The site on TusB, a subunit of a sulfurtransferase complex from Gammaproteobacteria, posed a problem of mixed chemistry. A binder had to pair with exposed polar groups along a strand, cover nonpolar patches on neighbouring helices and accommodate charges of both signs. Every structure and binding outcome described here was predicted by computation, and none was measured.

Target sequence: MTTLYLLNRRHTAGQLTDLLAAGDTVVLCGDAVQCWQQHWPRQVSVHVLSEDALARNLTAPATQAGIDYPELVQLCGSHARVIAW

Starting antibody Fv: VH: DVQLQESGPSLVKPSQTLSLTCSVTGDSITRYYWSWIRKFPGNRLEYMGYVDDDGDSFYNPSLKSRISITRDTSKNQYYLDLNSVTTEDTATYYCANLSKGYWGQGTLVTVSA VL: DIVLTQSPATLSVTPGNSVSLSCRASQSVLNYLHWYQQKSHESPRLLIKFAFILRSGIPSRFSGSGSGTDFTLSINSVETEDFGMYFCQQSADDPSTFGGGTKLEIK

Here is the predicted structure of the unmutated complex.
């Protein structure tokens, strides 16, 4: 069972890392895109909403792992559940 | 509509420097990363490196002593220089923006005496 | 470097039938695996990014699946325009690497 986590707050990012399992995905939105470079488990895919990252001058994560809203919908469809964190 | 176009010589002699230009229209090369990729005879693709949005470059370690990737933002162009070429550098060279899926048409460069 | 092994090397198919192409990575690339099509004398064309995401403008008969080390590109009801080379590419670790390709041919 794989879970996609939508994270939109920086403060709770550290609490999420203890819950992540292999095959899970984290999508960083809003201010949470600033957590791109924090220590994420190596078994977890991490993405950013491109618009939110670019608005904050975070070009590297937008390039390396950026997705837009339609692409996020497709990515959610590849997971067993989606949790807004 | 973003277009990338490679230009440069199709024939280079061994030990010389291979120099190619990528001309970009429809987007600014100061946004995202811009790459060079080559395809050898026999269909093997090799990622060579990129120039980032700040003008800094990353190079494949297999090429790092011979490769330079630079840009000219006023012309919206970026460049590949590959030094000390041998016949093993014969390939089709592509410029690309991999995050957006944009590729140039490719240019065959032959290294021969 | 992460090695991507594609199989089969050649796949012969009658138009209208469905096929699956395999890409195996030497270590986990998570979902940072992308699929390209390349026809003779053309540039690579991005079909699928991040294992699953179909690029805008690519026909819905193409789909991707997998994560970690084992990935599949599926083509439902192959059309004559689909013949050509297919490559996988990983962007999880530098340098990015490509698979050796699968040739999709008629018959």
């Amino acid at each position: 069972m794989t879970t996609l986590y939508l994270l939109n707050r920086r403060h709770t990012a550290g609490q999420l890392t203890d819950l992540l399992a292999a095959g899970d995905t984290v999508v960083l939105c809003g201010d949470a895109v600033q957590c791109w470079q924090q220590h994420w488990p190596r078994q977890v895919s991490v993405h950013v909403l491109s618009e939110d990252a670019l608005a904050r001058n975070l070009t590297a994560p937008a390039t390396q792992a950026g997705i837009d809203y339609p692409e996020l919908v497709q990515l959610c469809g590849s997971h067993a559940r989606v949790i807004a964190w | 509509d973003v277009q990338l176009q490679e230009s440069g010589p199709s024939l280079v002699k061994p030990s010389q420097t291979l120099s190619l230009t990528c001309s970009v229209t429809g987007d600014s090369i100061t946004r995202y990363y811009w790459s060079w990729i080559r395809k050898f005879p026999g269909n093997r693709l090799e990622y060579m490196g990129y120039v980032d949005d700040d003008g800094d470059s990353f190079y494949n370690p297999s090429l790092k002593s011979r490769i330079s990737i630079t840009r000219d933002t006023s012309k919206n162009q970026y460049y590949l220089d590959l030094n000390s070429v041998t016949t093993e550098d014969t390939a089709t060279y592509y410029c690309a923006n991999l995050s957006k899926g944009y590729w140039g048409q490719g240019t065959l460069v032959t290294v021969s005496a | 470097d992460i090695v991507l092994t594609q199989s089969p090397a050649t796949l012969s198919v009658t138009p209208g039938n469905s096929v699956s192409l395999s890409c195996r990575a030497s270590q986990s690339v998570l979902n940072y695996l992308h699929w390209y099509q390349q026809k003779s004398h053309e540039s690579p064309r991005l079909l699928i990014k991040f294992a699953f995401i179909l690029r805008s403008g690519i026909p819905s008969r193409f789909s991707g699946s997998g994560s970690g080390t084992d990935f599949t590109l599926s083509i439902n009801s192959v059309e004559t325009e689909d013949f050509g080379m297919y490559f996988c590419q990983q962007s999880a670790d530098d340098p990015s690497t490509f698979g050796g390709g699968t040739k999709l041919e008629i018959k």

Residues were numbered sequentially along each chain, and those without a chain label belong to TusB. In the starting model, light-chain CDR-L1 lay along Q43 to H47, while CDR-L2 reached from H47 to the surface spanning A65 to S78. The heavy chain met L54, T59, A60 and T63. Each trial was compared with the baseline, the best design up to that point.

## Trial 1: light-chain L30T and A92F

Light-chain L30T and A92F together increased predicted affinity. The threonine kept leucine's contacts with Q43 and V44 and added S45, while the phenylalanine reached R42 from a previously unengaged position. Light-chain N31 also settled against S45, and light-chain D93 formed a salt bridge with R42. Both substitutions entered the baseline, their separate contributions unresolved.

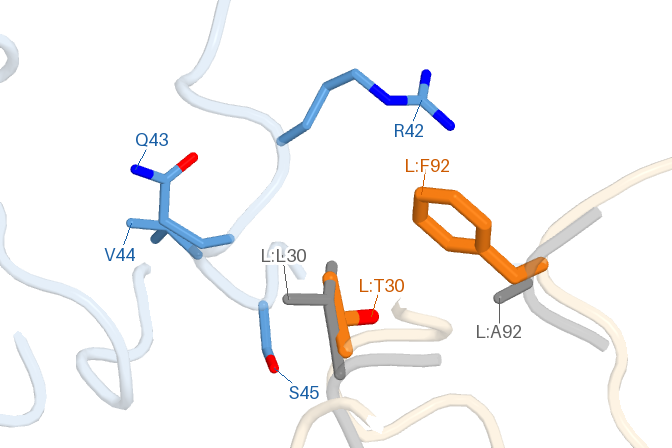
Light-chain L30T and A92F beside R42 to S45, with old side chains gray, new ones orange and target residues blue. Throughout, dashed lines are the polar contacts of just the one model drawn; the text goes by what most predictions agree on, which may be fewer bonds.

## Trial 2: light-chain T30Y and K49H

With light-chain T30Y and K49H, the design was predicted to bind far worse. It could not be placed reliably on TusB. Tyrosine may have crowded Q43 to S45, or the shorter, mostly neutral histidine may have forfeited lysine's salt bridge with E71.

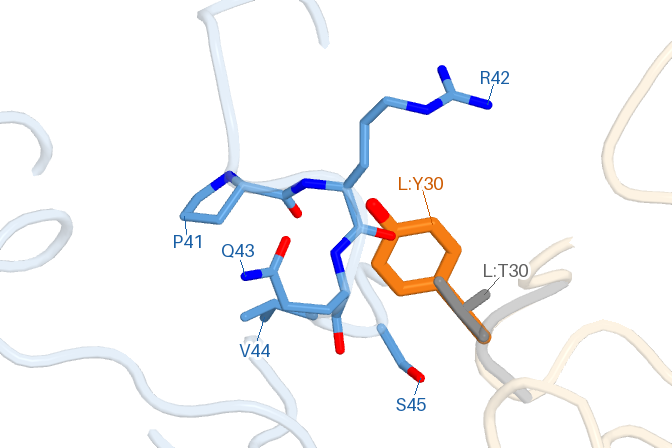
Light-chain T30Y, superimposed on the earlier pose, beside P41 to S45.

## Trial 3: light-chain Y32W

Light-chain Y32W decreased predicted affinity. Tryptophan kept the contact with H47 and spread onto W36, Q64 and A65, but lost tyrosine's hydrogen bond to the V46 backbone. The broader contact apparently did not compensate for that bond.

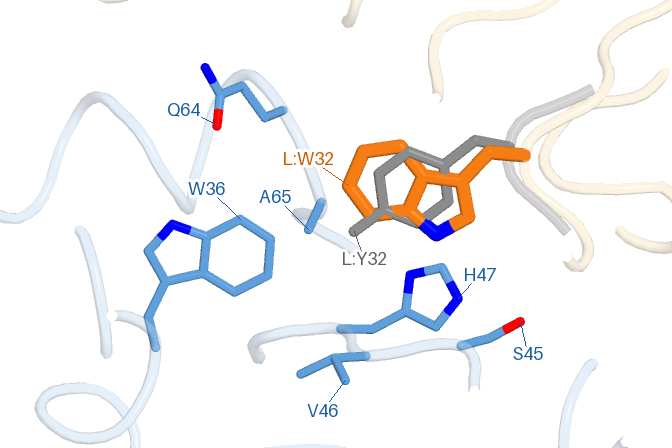
Light-chain Y32W among W36, V46, H47, Q64 and A65.

## Trial 4: heavy-chain Y33H and light-chain I53V

Combining heavy-chain Y33H with light-chain I53V sharply decreased predicted affinity. Histidine still touched T63 but, unlike tyrosine, missed A60. Valine retained isoleucine's contacts with E71 and Q74 and added L75. Either smaller side chain could have loosened the fit.

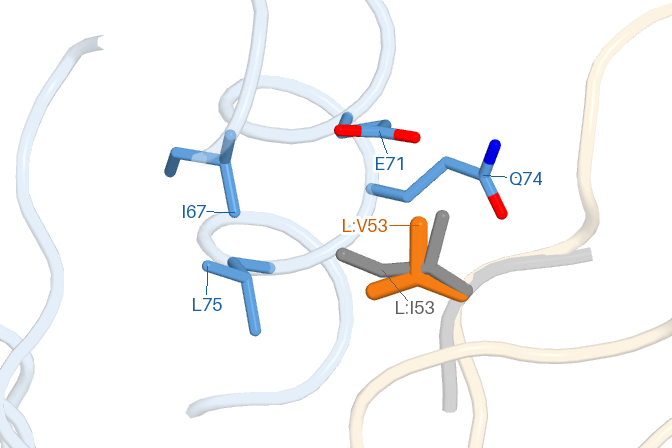
Light-chain I53V near I67, E71, Q74 and L75.

## Trial 5: light-chain F50V

The light-chain F50V variant was predicted to bind much worse. Phenylalanine had spanned H47, A65 and I67, whereas valine fell short of I67, and the binder shifted. Light-chain K49 gained a hydrogen bond to the G66 backbone, but light-chain T30 lost Q43, and light-chain F92 and D93 both left R42. The ring therefore seemed to hold the wider interface in register.

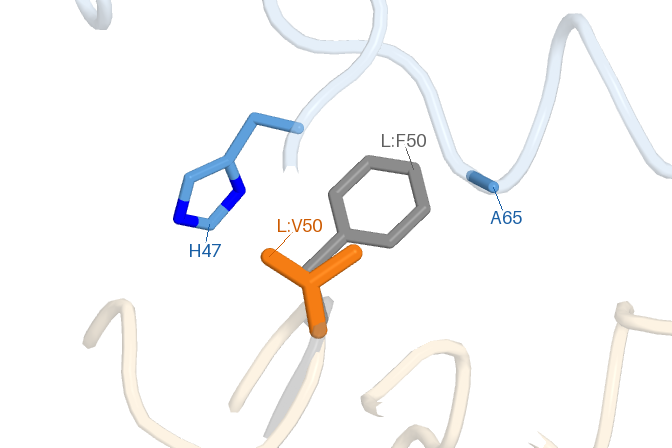
Light-chain F50V beside H47 and A65, with the old binder superimposed on the new pose.

## Trial 6: light-chain I53L

Light-chain I53L caused a large decrease in predicted affinity. Leucine preserved the contacts with E71 and Q74 and added L75, while heavy-chain Y32 gained A62. These contacts did not explain the loss, although isoleucine's branching may have suited the helix surface better.

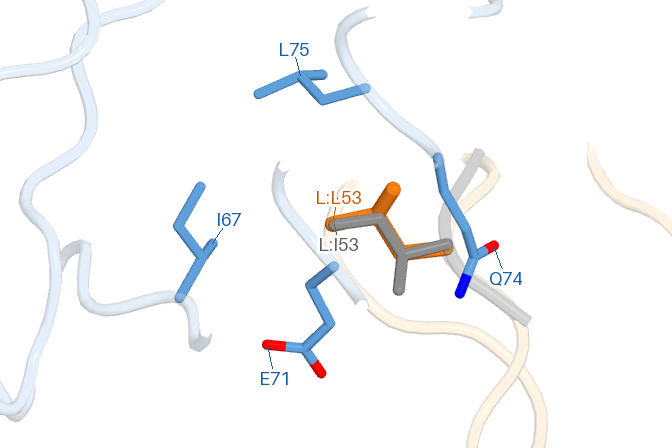
Light-chain I53L near I67, E71, Q74 and L75.

## Trial 7: heavy-chain S99R and light-chain F52M

Heavy-chain S99R with light-chain F52M was predicted to bind far worse. Arginine remained against T63, methionine added Q74 and L75 to phenylalanine's contact with S78, and heavy-chain Y33 gained Q64. A bulky charge with no evident partner may have been costly, but neither substitution was tested alone.

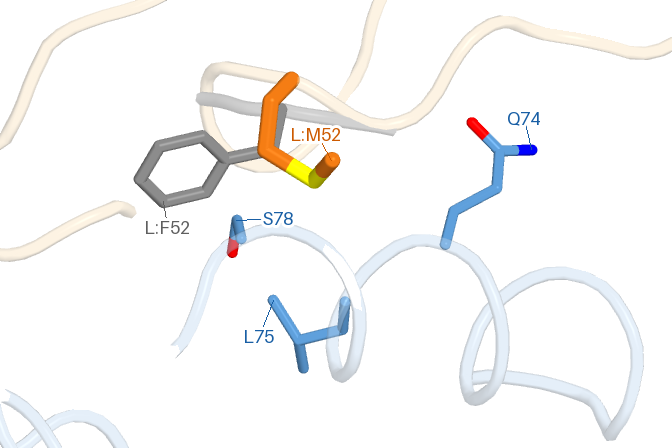
Light-chain F52M beside Q74, L75 and S78.

## Trial 8: light-chain N31D

After light-chain N31D, predicted affinity increased. Aspartate preserved the backbone hydrogen bond to S45 and the hydrogen bond to H47, and now also rested against the histidine. A carboxylate plausibly made a better acceptor for the imidazole than the similarly sized amide. The substitution was carried forward.

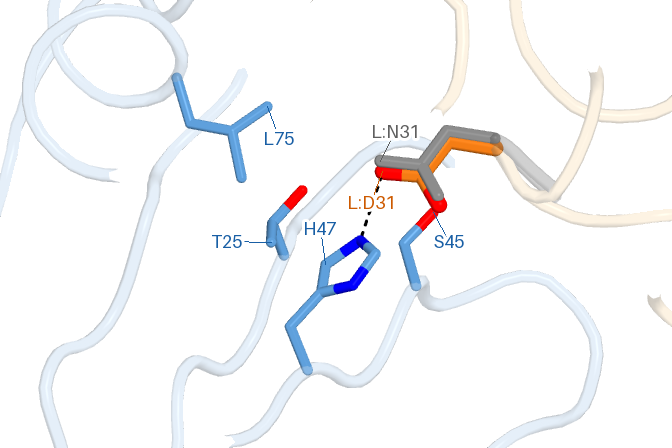
Light-chain N31D with T25, S45, H47 and L75.

## Trial 9: light-chain P95L

Light-chain P95L left predicted affinity essentially unchanged. Neither side chain made lasting contact with TusB from this CDR-L3 position, and the baseline kept proline.

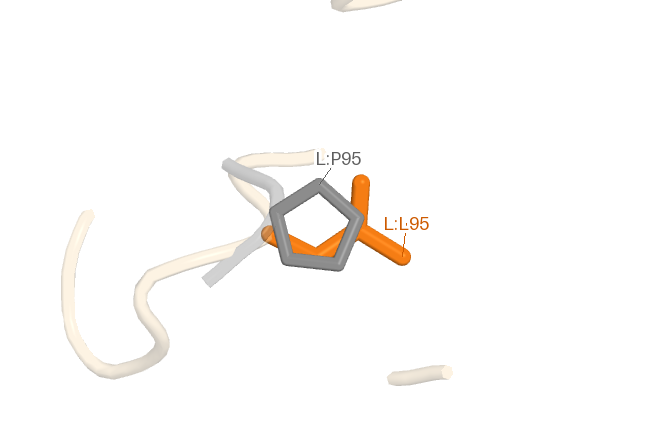
Light-chain P95L, with no target residue close enough to draw.

## Trial 10: heavy-chain S57T

The heavy-chain S57T variant was predicted to bind about as well as the baseline. This CDR-H2 position did not engage TusB with or without the extra methyl group, and serine was retained.

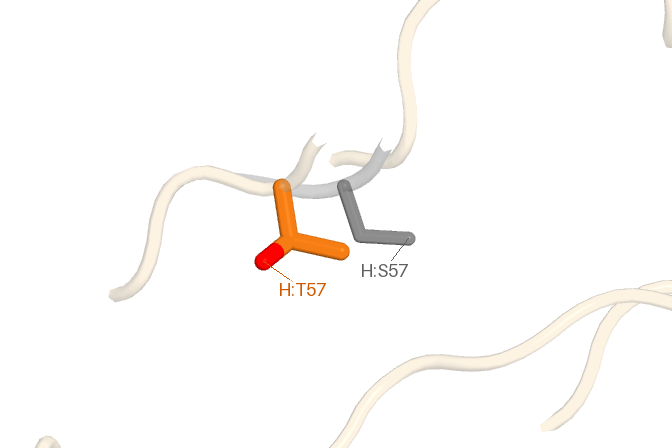
Heavy-chain S57T, with no target residue near enough to show.

## Trial 11: heavy-chain Y32T and light-chain Y32I

Pairing heavy-chain Y32T with light-chain Y32I greatly decreased predicted affinity and left the binding orientation uncertain. The heavy-chain tyrosine had only grazed L54, T59 and T63. The light-chain tyrosine had lain against H47 and A65 and donated a hydrogen bond to V46, which isoleucine's side chain could not do. That loss was the likelier cause, though the pairing prevented firm attribution.

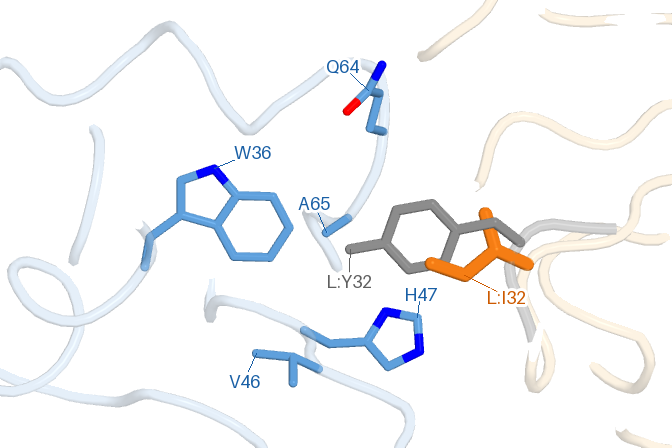
Light-chain Y32I among W36, V46, H47, Q64 and A65.

## Trial 12: heavy-chain Y33G and light-chain F50Y

The design carrying heavy-chain Y33G and light-chain F50Y was predicted to bind worse. Glycine gave up A60 and scarcely reached T63. The new light-chain tyrosine preserved the ring contacts with H47, A65 and I67 and added a hydrogen bond to the Q64 backbone. Lost heavy-chain packing was the simpler explanation, although a cost from the added hydroxyl remained possible.

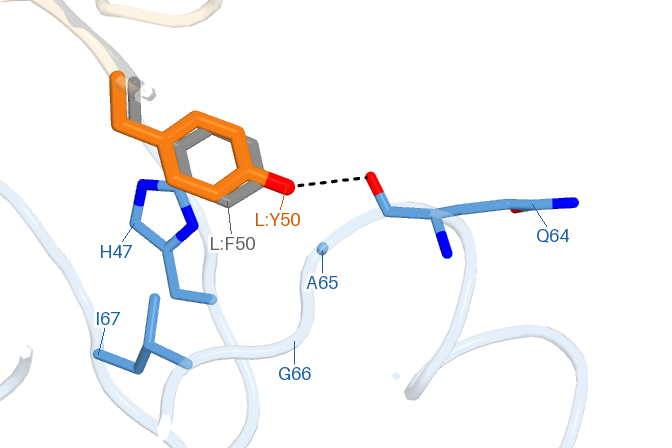
Light-chain F50Y beside H47 and Q64 to I67.

## Trial 13: heavy-chain Y32I and light-chain F52Y

Heavy-chain Y32I and light-chain F52Y made little difference to predicted affinity and were not adopted. Isoleucine lost the already faint heavy-chain contacts, while the light-chain tyrosine kept S78 but not L75. Both losses appeared tolerable, unless opposing effects had cancelled.

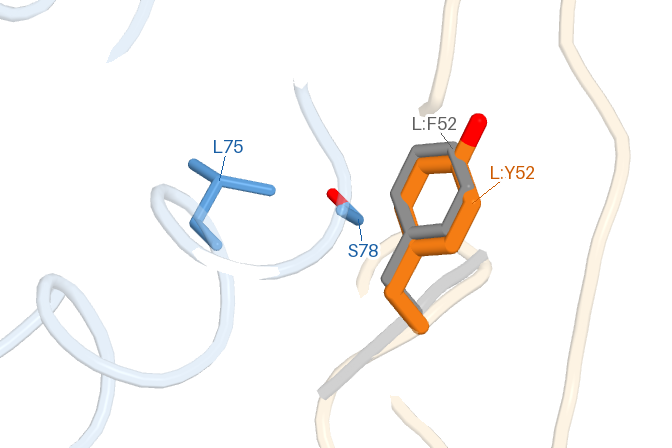
Light-chain F52Y beside L75 and S78.

## Trial 14: heavy-chain R31M

With heavy-chain R31M, predicted affinity held steady. Both side chains merely brushed L54, suggesting that charge mattered little at this edge of CDR-H1. The baseline kept arginine.

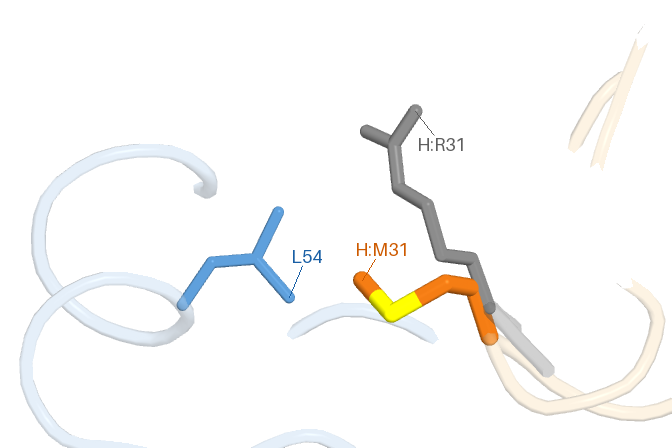
Heavy-chain R31M near L54.

## Trial 15: light-chain F52V

Light-chain F52V was predicted to bind better and joined the baseline. Valine touched L75 and S78 just as phenylalanine had, so the contacts alone did not account for the gain. A compact nonpolar group may have fitted more easily against the helix.

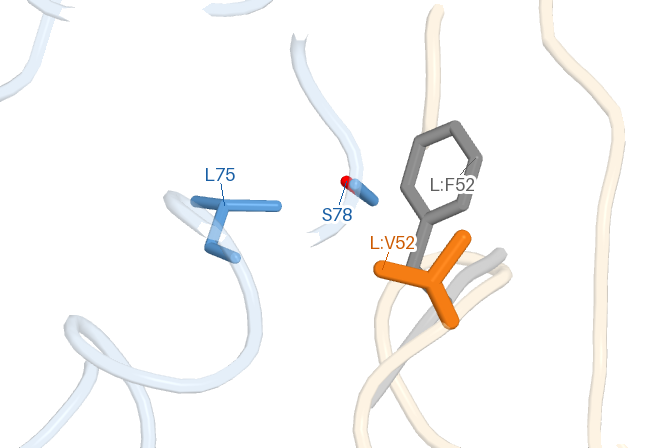
Light-chain F52V beside L75 and S78.

## The resulting design and the site's preferences

The best design combined light-chain L30T, N31D, F52V and A92F. It was predicted to bind far better than the starting antibody, with a confidently modelled interface.

Final sequence: VH: DVQLQESGPSLVKPSQTLSLTCSVTGDSITRYYWSWIRKFPGNRLEYMGYVDDDGDSFYNPSLKSRISITRDTSKNQYYLDLNSVTTEDTATYYCANLSKGYWGQGTLVTVSA VL: DIVLTQSPATLSVTPGNSVSLSCRASQSVTDYLHWYQQKSHESPRLLIKFAVILRSGIPSRFSGSGSGTDFTLSINSVETEDFGMYFCQQSFDDPSTFGGGTKLEIK

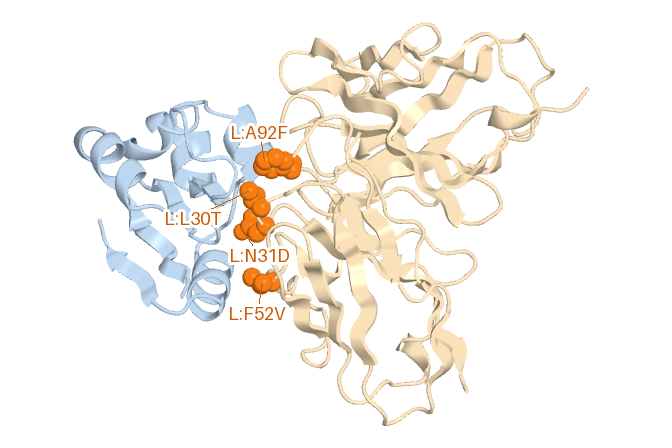
The final complex, with the target pale blue, the binder pale orange and side chains that differ from the start as orange spheres.

The predictions favoured an interface carried mainly by the light chain. Along the strand, they preferred hydrogen-bonding side chains: light-chain D31 for S45 and H47, and light-chain Y32 for the V46 backbone. Across the helices, they favoured an aromatic ring at light-chain 50, a compact valine at light-chain 52 and isoleucine at light-chain 53. Light-chain T30 and F92 were favoured as a pair beside R42 to S45. The best model also retained salt bridges from light-chain K49 to E71 and light-chain D93 to R42, with heavy-chain Y33 and S99 against T63 and heavy-chain D53 bonded to T59, although none of these was tested alone.

The predictions argued against losing the hydrogen bond to V46, removing the ring that reached I67 or altering the branching at light-chain 53. Substitutions outside the contact surface offered little, and extra contacts often accompanied lower predicted affinity. Close shape matching and well-placed polar partners appeared to count for more than the amount of target touched.